Scientist: The target is a bacterial plasmid stabilization system protein.

Target sequence: MKVIFLKSFLSDIKKVKDKGLKSRIKKLILEIEAAKSLEEITGVKKMRGYSIAYRIRMGDYRLGLYKETDCVELARFLKRNDIYKVFPK

Starting nanobody, numbered sequentially along its chain: QLQLVETGGGLVKPGGSLRLSCVVSGFTTRGHIMAWVRQAPGKELEWVSSIVLILGLPQYEDSVKGRFTISTDNAKNTLYLQMSSLKPEDTAVYYCARLNMDDIFSDDNHWGQGTQVTVSS

Colleague: All structures and binding outcomes here are computed predictions, not measurements.

Scientist: What happens with Ile54Glu and Met101Tyr in the binder?

Colleague: This design is expected to be a stronger binder than the start and becomes the running best. In CDR2, Glu54 keeps isoleucine's contacts with target Ile13 and Lys14 and adds a salt bridge to Lys22. In CDR3, Tyr101 retains methionine's contact with target Lys7 but loses Leu6. The charge pairing plausibly helps, though neither substitution is tested alone.

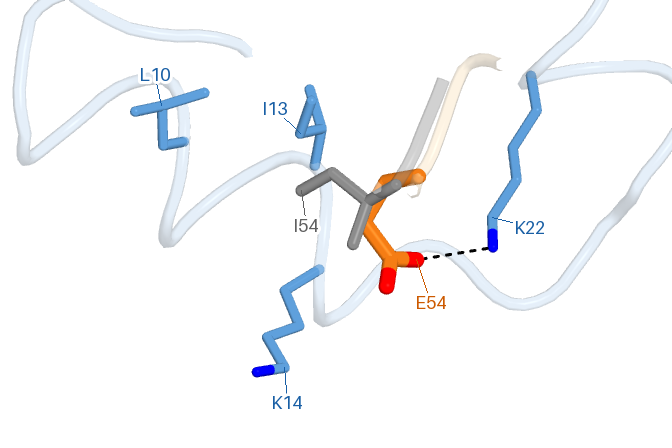
Ile54Glu near target Leu10, Ile13, Lys14 and Lys22, with the old side chain gray, the new one orange and target residues blue. Only one of the repeated predictions is pictured each time, with dashes for its possible hydrogen bonds; the discussion ignores those that don't recur across predictions.

Scientist: From there, what about Glu54Tyr with Tyr101Asp?

Colleague: It comes out far behind in the prediction. No reliable pose emerges, so the new contacts are unknown, but tyrosine lacks the charge that pairs Glu54 with target Lys22.

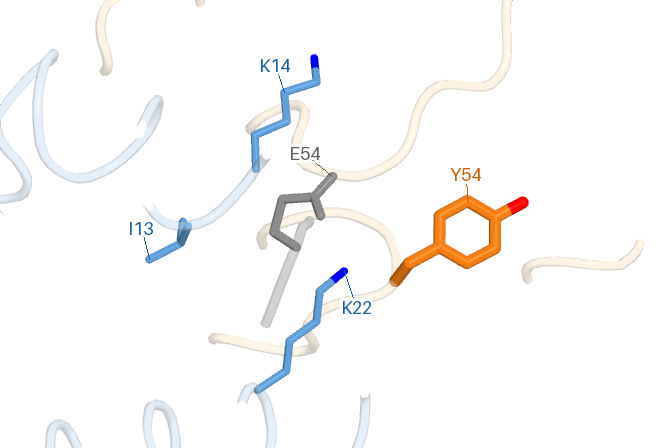
Glu54Tyr, overlaid on the earlier pose, beside target Ile13, Lys14 and Lys22.

Scientist: And Thr29Ile with Gly31Asp, in CDR1?

Colleague: A much weaker binder is expected, with no dependable placement on the target. In the running best, Thr29 makes a backbone hydrogen bond to target Lys14, which Gly31 grazes. Replacing a flexible glycine might distort the loop, but that is conjecture.

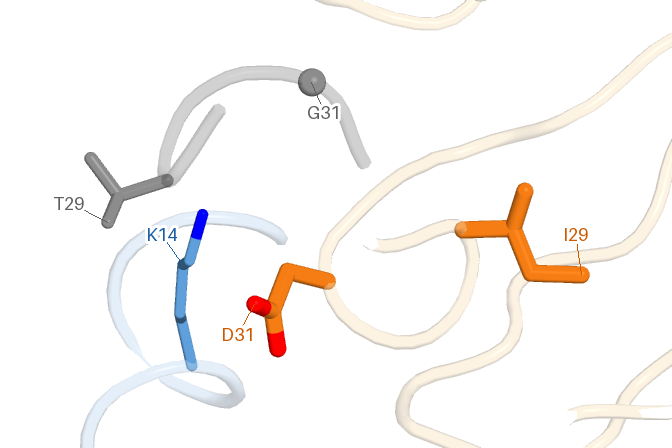
Gly31Asp and Thr29Ile, overlaid on the earlier pose, near target Lys14.

Scientist: How does Glu54Tyr fare alongside Leu55Lys?

Colleague: The prediction puts it far behind, again without a trustworthy pose. Binder Leu55 normally rests against target Ile13, Lys22 and Ile25. Lysine would bring positive charge to that partly greasy, already positive patch just as the neighboring salt bridge disappears.

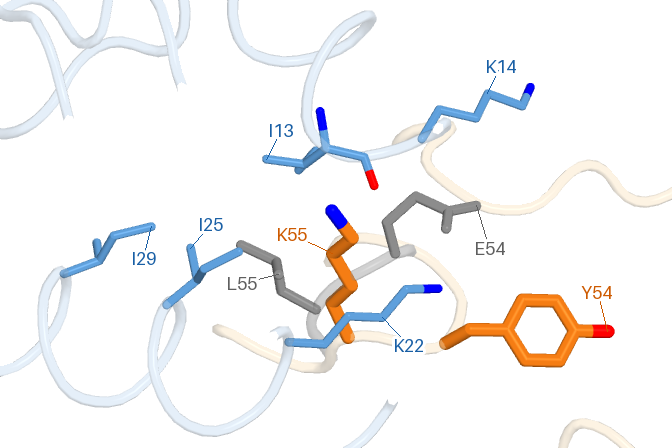
Leu55Lys and Glu54Tyr, overlaid on the earlier pose, among target Ile13, Lys14, Lys22, Ile25 and Ile29.

Scientist: What do Thr29Ala and Gln59Tyr do?

Colleague: They give a weaker predicted binder. Ala29 keeps the backbone hydrogen bond to target Lys14. Tyr59, like glutamine, touches target Phe5 and hydrogen-bonds to Glu33, and it also leans against Glu33. However, binder Leu57 loses target Phe5, so the larger ring may disturb nearby packing.

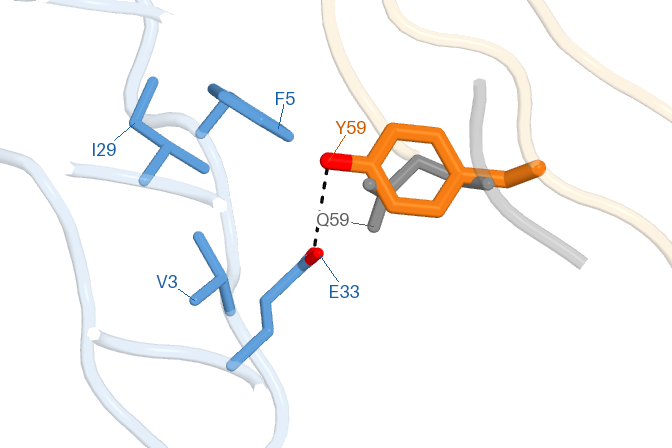
Gln59Tyr with target Val3, Phe5, Ile29 and Glu33.

Scientist: What about Asp102Ser alone?

Colleague: It comes out about level in the prediction and is not kept. Serine preserves aspartate's hydrogen bond to the backbone of target Phe5, adds a backbone-to-backbone bond there and contacts Ile4. Binder Ile33 and Gln59 gain contacts too, while His32 loses target Lys14, perhaps offsetting the gains.

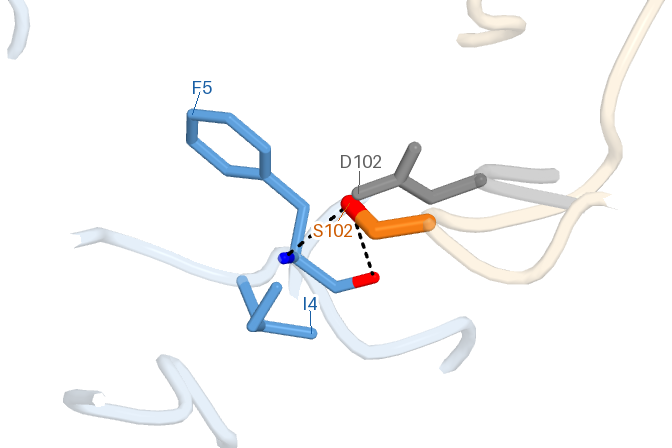
Asp102Ser beside target Ile4 and Phe5.

Scientist: And Glu54Gln with Tyr101Ser?

Colleague: Predicted binding is essentially unchanged, so the running best stands. Gln54 replaces the salt bridge to target Lys22 with a hydrogen bond. Ser101 gives up tyrosine's contact with target Lys7, which now pairs with binder Asp108. These exchanges may balance.

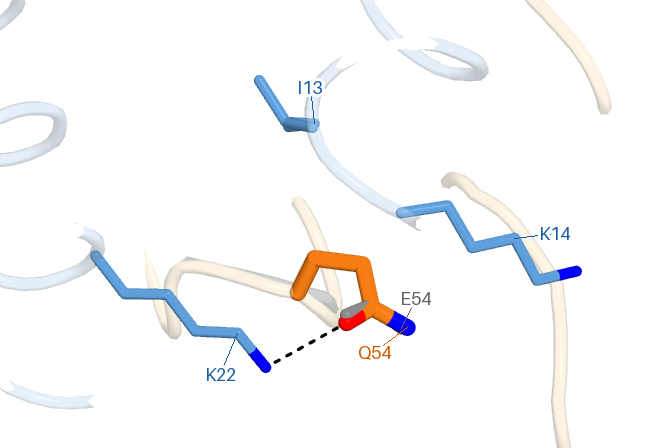
Glu54Gln with target Ile13, Lys14 and Lys22.

Scientist: What does Gly56Asp do?

Colleague: It comes out ahead in the prediction and joins the running best. Both residues make the same backbone hydrogen bond to target Lys26, so the contacts don't explain the gain. Longer-range attraction between aspartate and that lysine is one possibility.

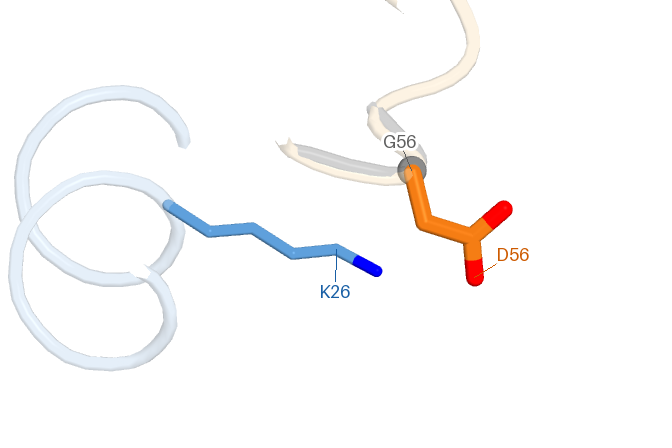
Gly56Asp beside target Lys26.

Scientist: How about Thr29Trp with Glu54Tyr?

Colleague: That design is expected to be a much weaker binder. Trp29 loses threonine's backbone hydrogen bond to target Lys14. Tyr54 lies against target Ile13, Lys14 and Lys22 and hydrogen-bonds to the backbone of Lys14 and Val16. Yet Lys22 loses both its salt bridge and its contact with binder Leu55, and the new bonds apparently cannot compensate.

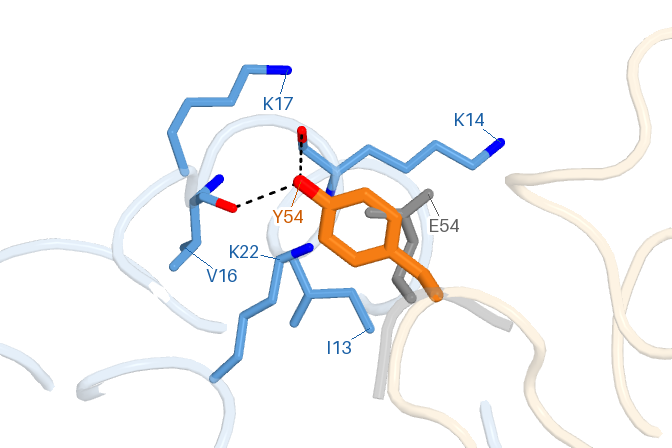
Glu54Tyr among target Ile13, Lys14, Val16, Lys17 and Lys22.

Scientist: And Val52Tyr with Asp102Val?

Colleague: The pair falls behind in the prediction. Binder Val52 touches target Phe5, while tyrosine also reaches Leu10 and Ile13. Val102 meets target Ile4 but loses aspartate's hydrogen bond to the Phe5 backbone, which might outweigh the extra packing.

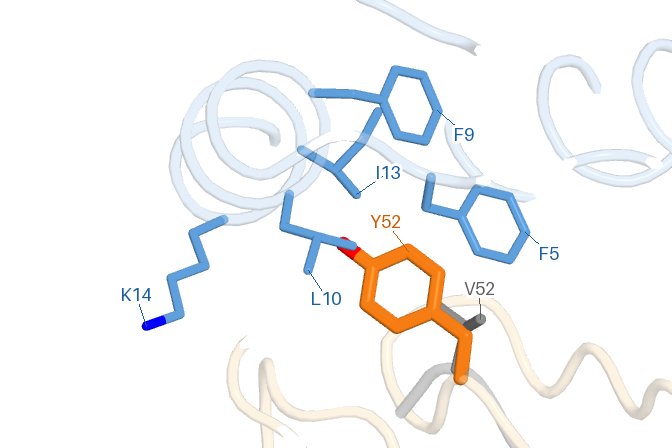
Val52Tyr with target Phe5, Phe9, Leu10, Ile13 and Lys14.

Scientist: What does Asp102Ser do now that the binder carries Asp56?

Colleague: Here a weaker binder is expected. Serine again adds a contact with target Ile4 and a backbone-to-backbone bond with Phe5. In this background, though, Asp102 also nestles against Phe5. Losing that may contribute, but the contacts offer no firm explanation.

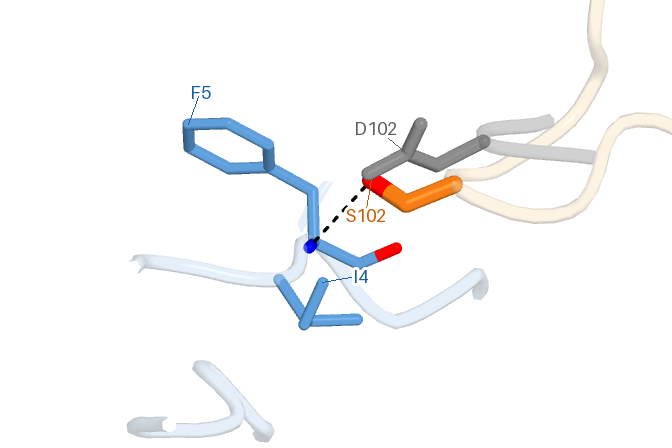
Asp102Ser next to target Ile4 and Phe5.

Scientist: What about Asp56Gly with Leu57Ile?

Colleague: It comes out behind in the prediction. Gly56 loses the hydrogen bond to target Lys26. Ile57 keeps leucine's contacts with target Phe5, Lys26 and Ile29 but misses Leu30, and binder Asp102 lets go of Phe5. Side-chain shape may matter, although undoing Gly56Asp could be enough.

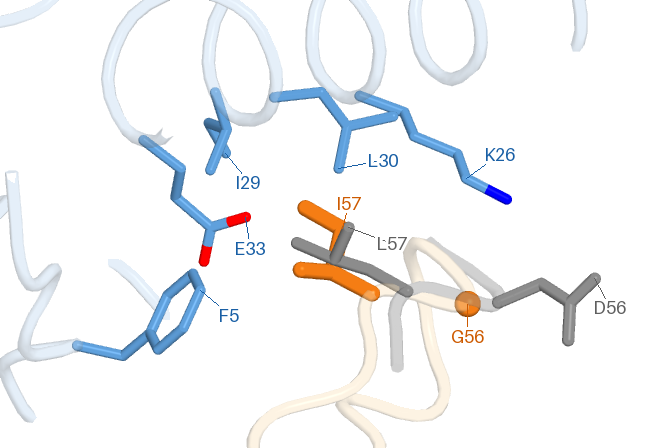
Leu57Ile and Asp56Gly with target Phe5, Lys26, Ile29, Leu30 and Glu33.

Scientist: And Leu57Thr with Tyr101Gly?

Colleague: Predicted binding is far weaker. Thr57 only brushes target Lys26 and Ile29 and loses Phe5 and Leu30, while Gly101 scarcely reaches target Lys7. Threonine is probably too short and polar for the hydrophobic patch that leucine covers.

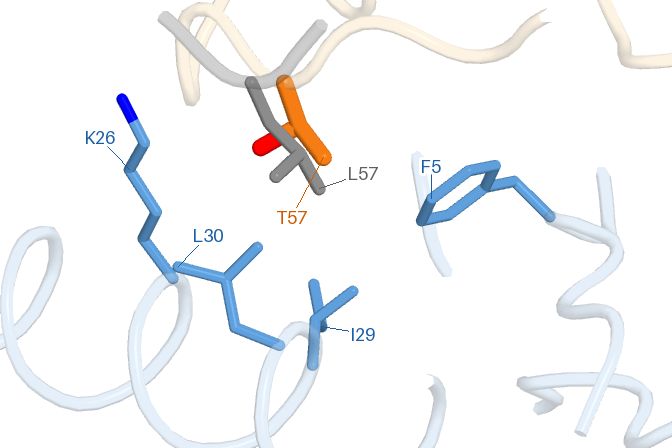
Leu57Thr with target Phe5, Lys26, Ile29 and Leu30.

Scientist: What happens with His32Leu and Asp102Phe?

Colleague: The design lands far behind in the prediction. Leu32 keeps histidine's contact with target Lys14 but loses Leu10. Phe102 hardly meets target Phe5, and its ring cannot replace aspartate's hydrogen bond to that backbone, which suggests the strand prefers a polar partner.

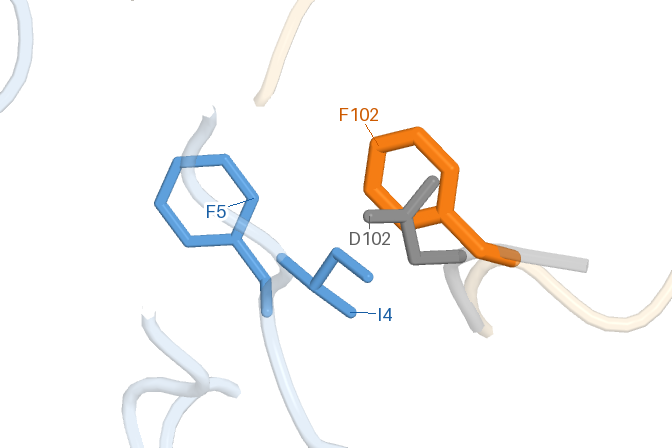
Asp102Phe beside target Ile4 and Phe5.

Scientist: How does Tyr101Gly fare with Arg30Gly?

Colleague: This design comes out ahead in the prediction, and both substitutions carry forward. Arg30 only skims target Lys14, so glycine sacrifices little contact. With tyrosine gone from target Lys7, binder Asp108 forms a salt bridge there. Binder Ile33 also reaches target Leu10, and Asp102 gains a backbone-to-backbone bond with target Phe5. A small residue at 101 may make room, which points toward Leu57Thr as the problem in the earlier pairing.

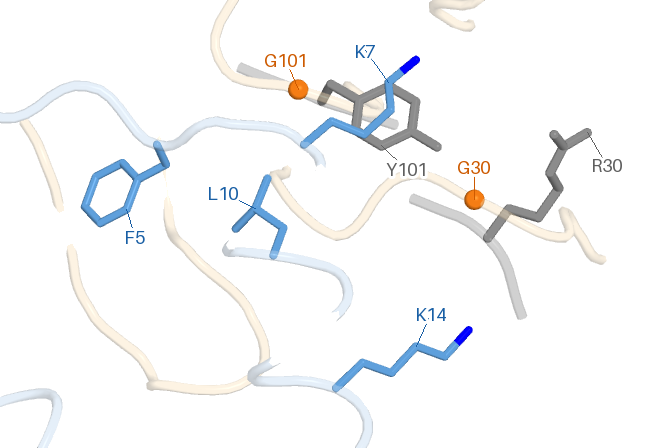
Tyr101Gly and Arg30Gly with target Phe5, Lys7, Leu10 and Lys14.

Scientist: And Glu54Val with Asn100Arg?

Colleague: A much weaker binder is expected, and the pose shifts. Val54 touches only target Leu10, giving up Ile13, Lys14 and the salt bridge to Lys22. Asn100 grazes target Lys7 and Leu10, whereas arginine finds no lasting partner. Removing a negative charge while adding a positive one probably suits this lysine-rich surface poorly.

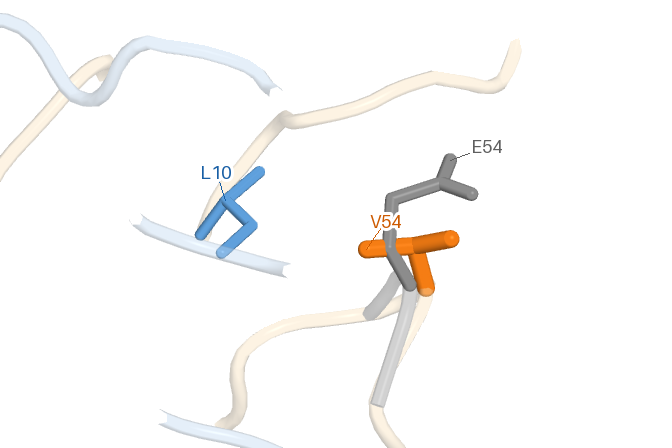
Glu54Val near target Leu10, with the old binder overlaid on the new pose.

Scientist: What about Thr29His with Ile33Phe?

Colleague: The prediction places it behind the running best. Neither residue at 29 holds a stable contact here. Phe33 keeps isoleucine's contact with target Leu10 and adds Phe5, but binder Glu54 trades its salt bridge for a backbone hydrogen bond. Binder His32 and Asp102 each lose a contact too, so the ring may crowd the interface.

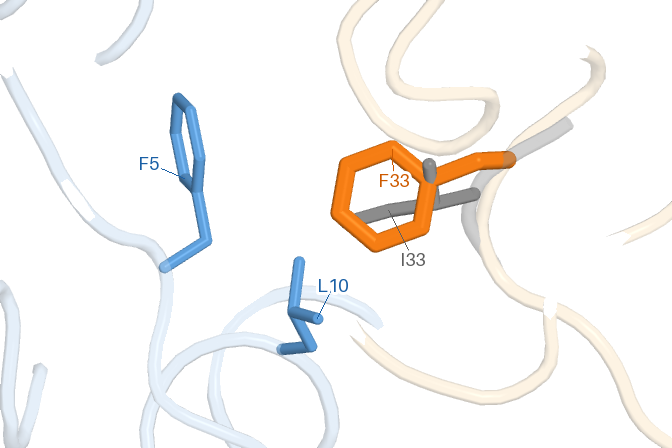
Ile33Phe beside target Phe5 and Leu10.

Scientist: How do His32Tyr and Asp102Ser fare together?

Colleague: They are expected to give a stronger binder, and both are kept. Tyr32 touches target Lys14 more lightly than histidine does. Ser102 keeps both hydrogen bonds to the backbone of target Phe5 and rests against Ile4 instead of Phe5. Binder Ile33 gains target Phe5, binder Gln59 bonds to the backbone of target Val3, and binder Asn100 settles against target Lys7. Since serine alone brings no gain in earlier designs, any benefit from it may depend on Tyr32 or the new glycines.

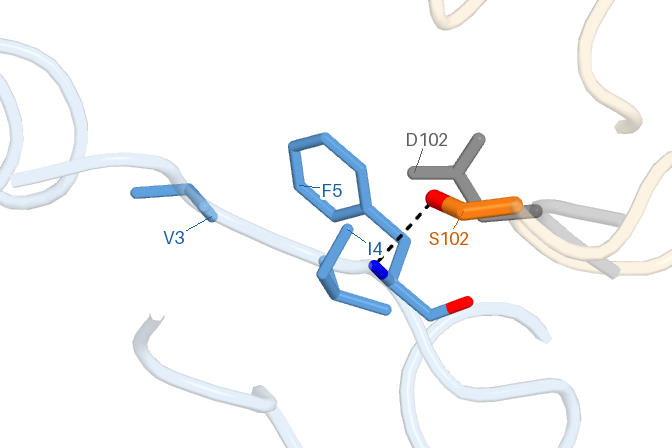
Asp102Ser with target Val3, Ile4 and Phe5.

Scientist: Which design ranks highest overall?

Colleague: That last one, which is expected to be a far stronger binder than the start. It differs from the start by Arg30Gly, His32Tyr, Ile54Glu, Gly56Asp, Met101Gly and Asp102Ser.

Final sequence: QLQLVETGGGLVKPGGSLRLSCVVSGFTTGGYIMAWVRQAPGKELEWVSSIVLELDLPQYEDSVKGRFTISTDNAKNTLYLQMSSLKPEDTAVYYCARLNGSDIFSDDNHWGQGTQVTVSS

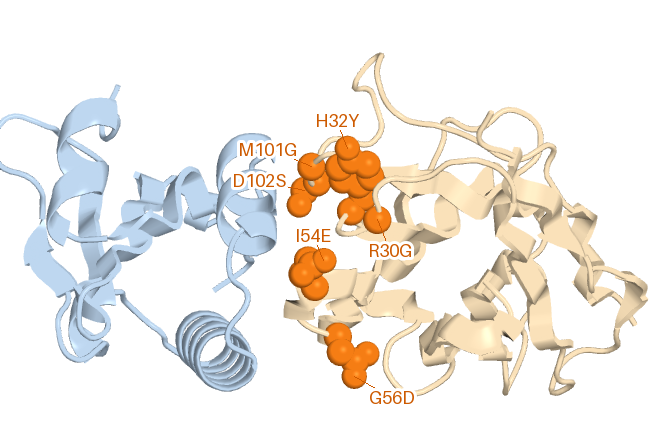
The whole final complex, with the target pale blue, the binder pale orange and the side chains that differ from the start as orange spheres.

Scientist: So what does this target want from a binder?

Colleague: The predictions favor a hydrophobic center with acidic residues around it. Binder Ile33, Val52, Leu55 and Leu57 cover target Phe5 and the greasy faces of the helices. Glutamate at 54 pairs with target Lys22, although glutamine appears tolerable, while aspartates at 56 and 108 sit by target Lys26 and Lys7. Along the target's strand, the predictions favor glutamine at 59 and a small hydrogen-bonding residue at 102, serine or aspartate depending on context, with glycine beside it at 101.

They disfavor tyrosine or valine at 54, positive charge at 55 or 100, a short polar residue at 57, hydrophobic residues at 102, and aromatic rings at 33, 52 or 59. Each of those warnings comes from paired substitutions, so the blame on any one residue remains an inference.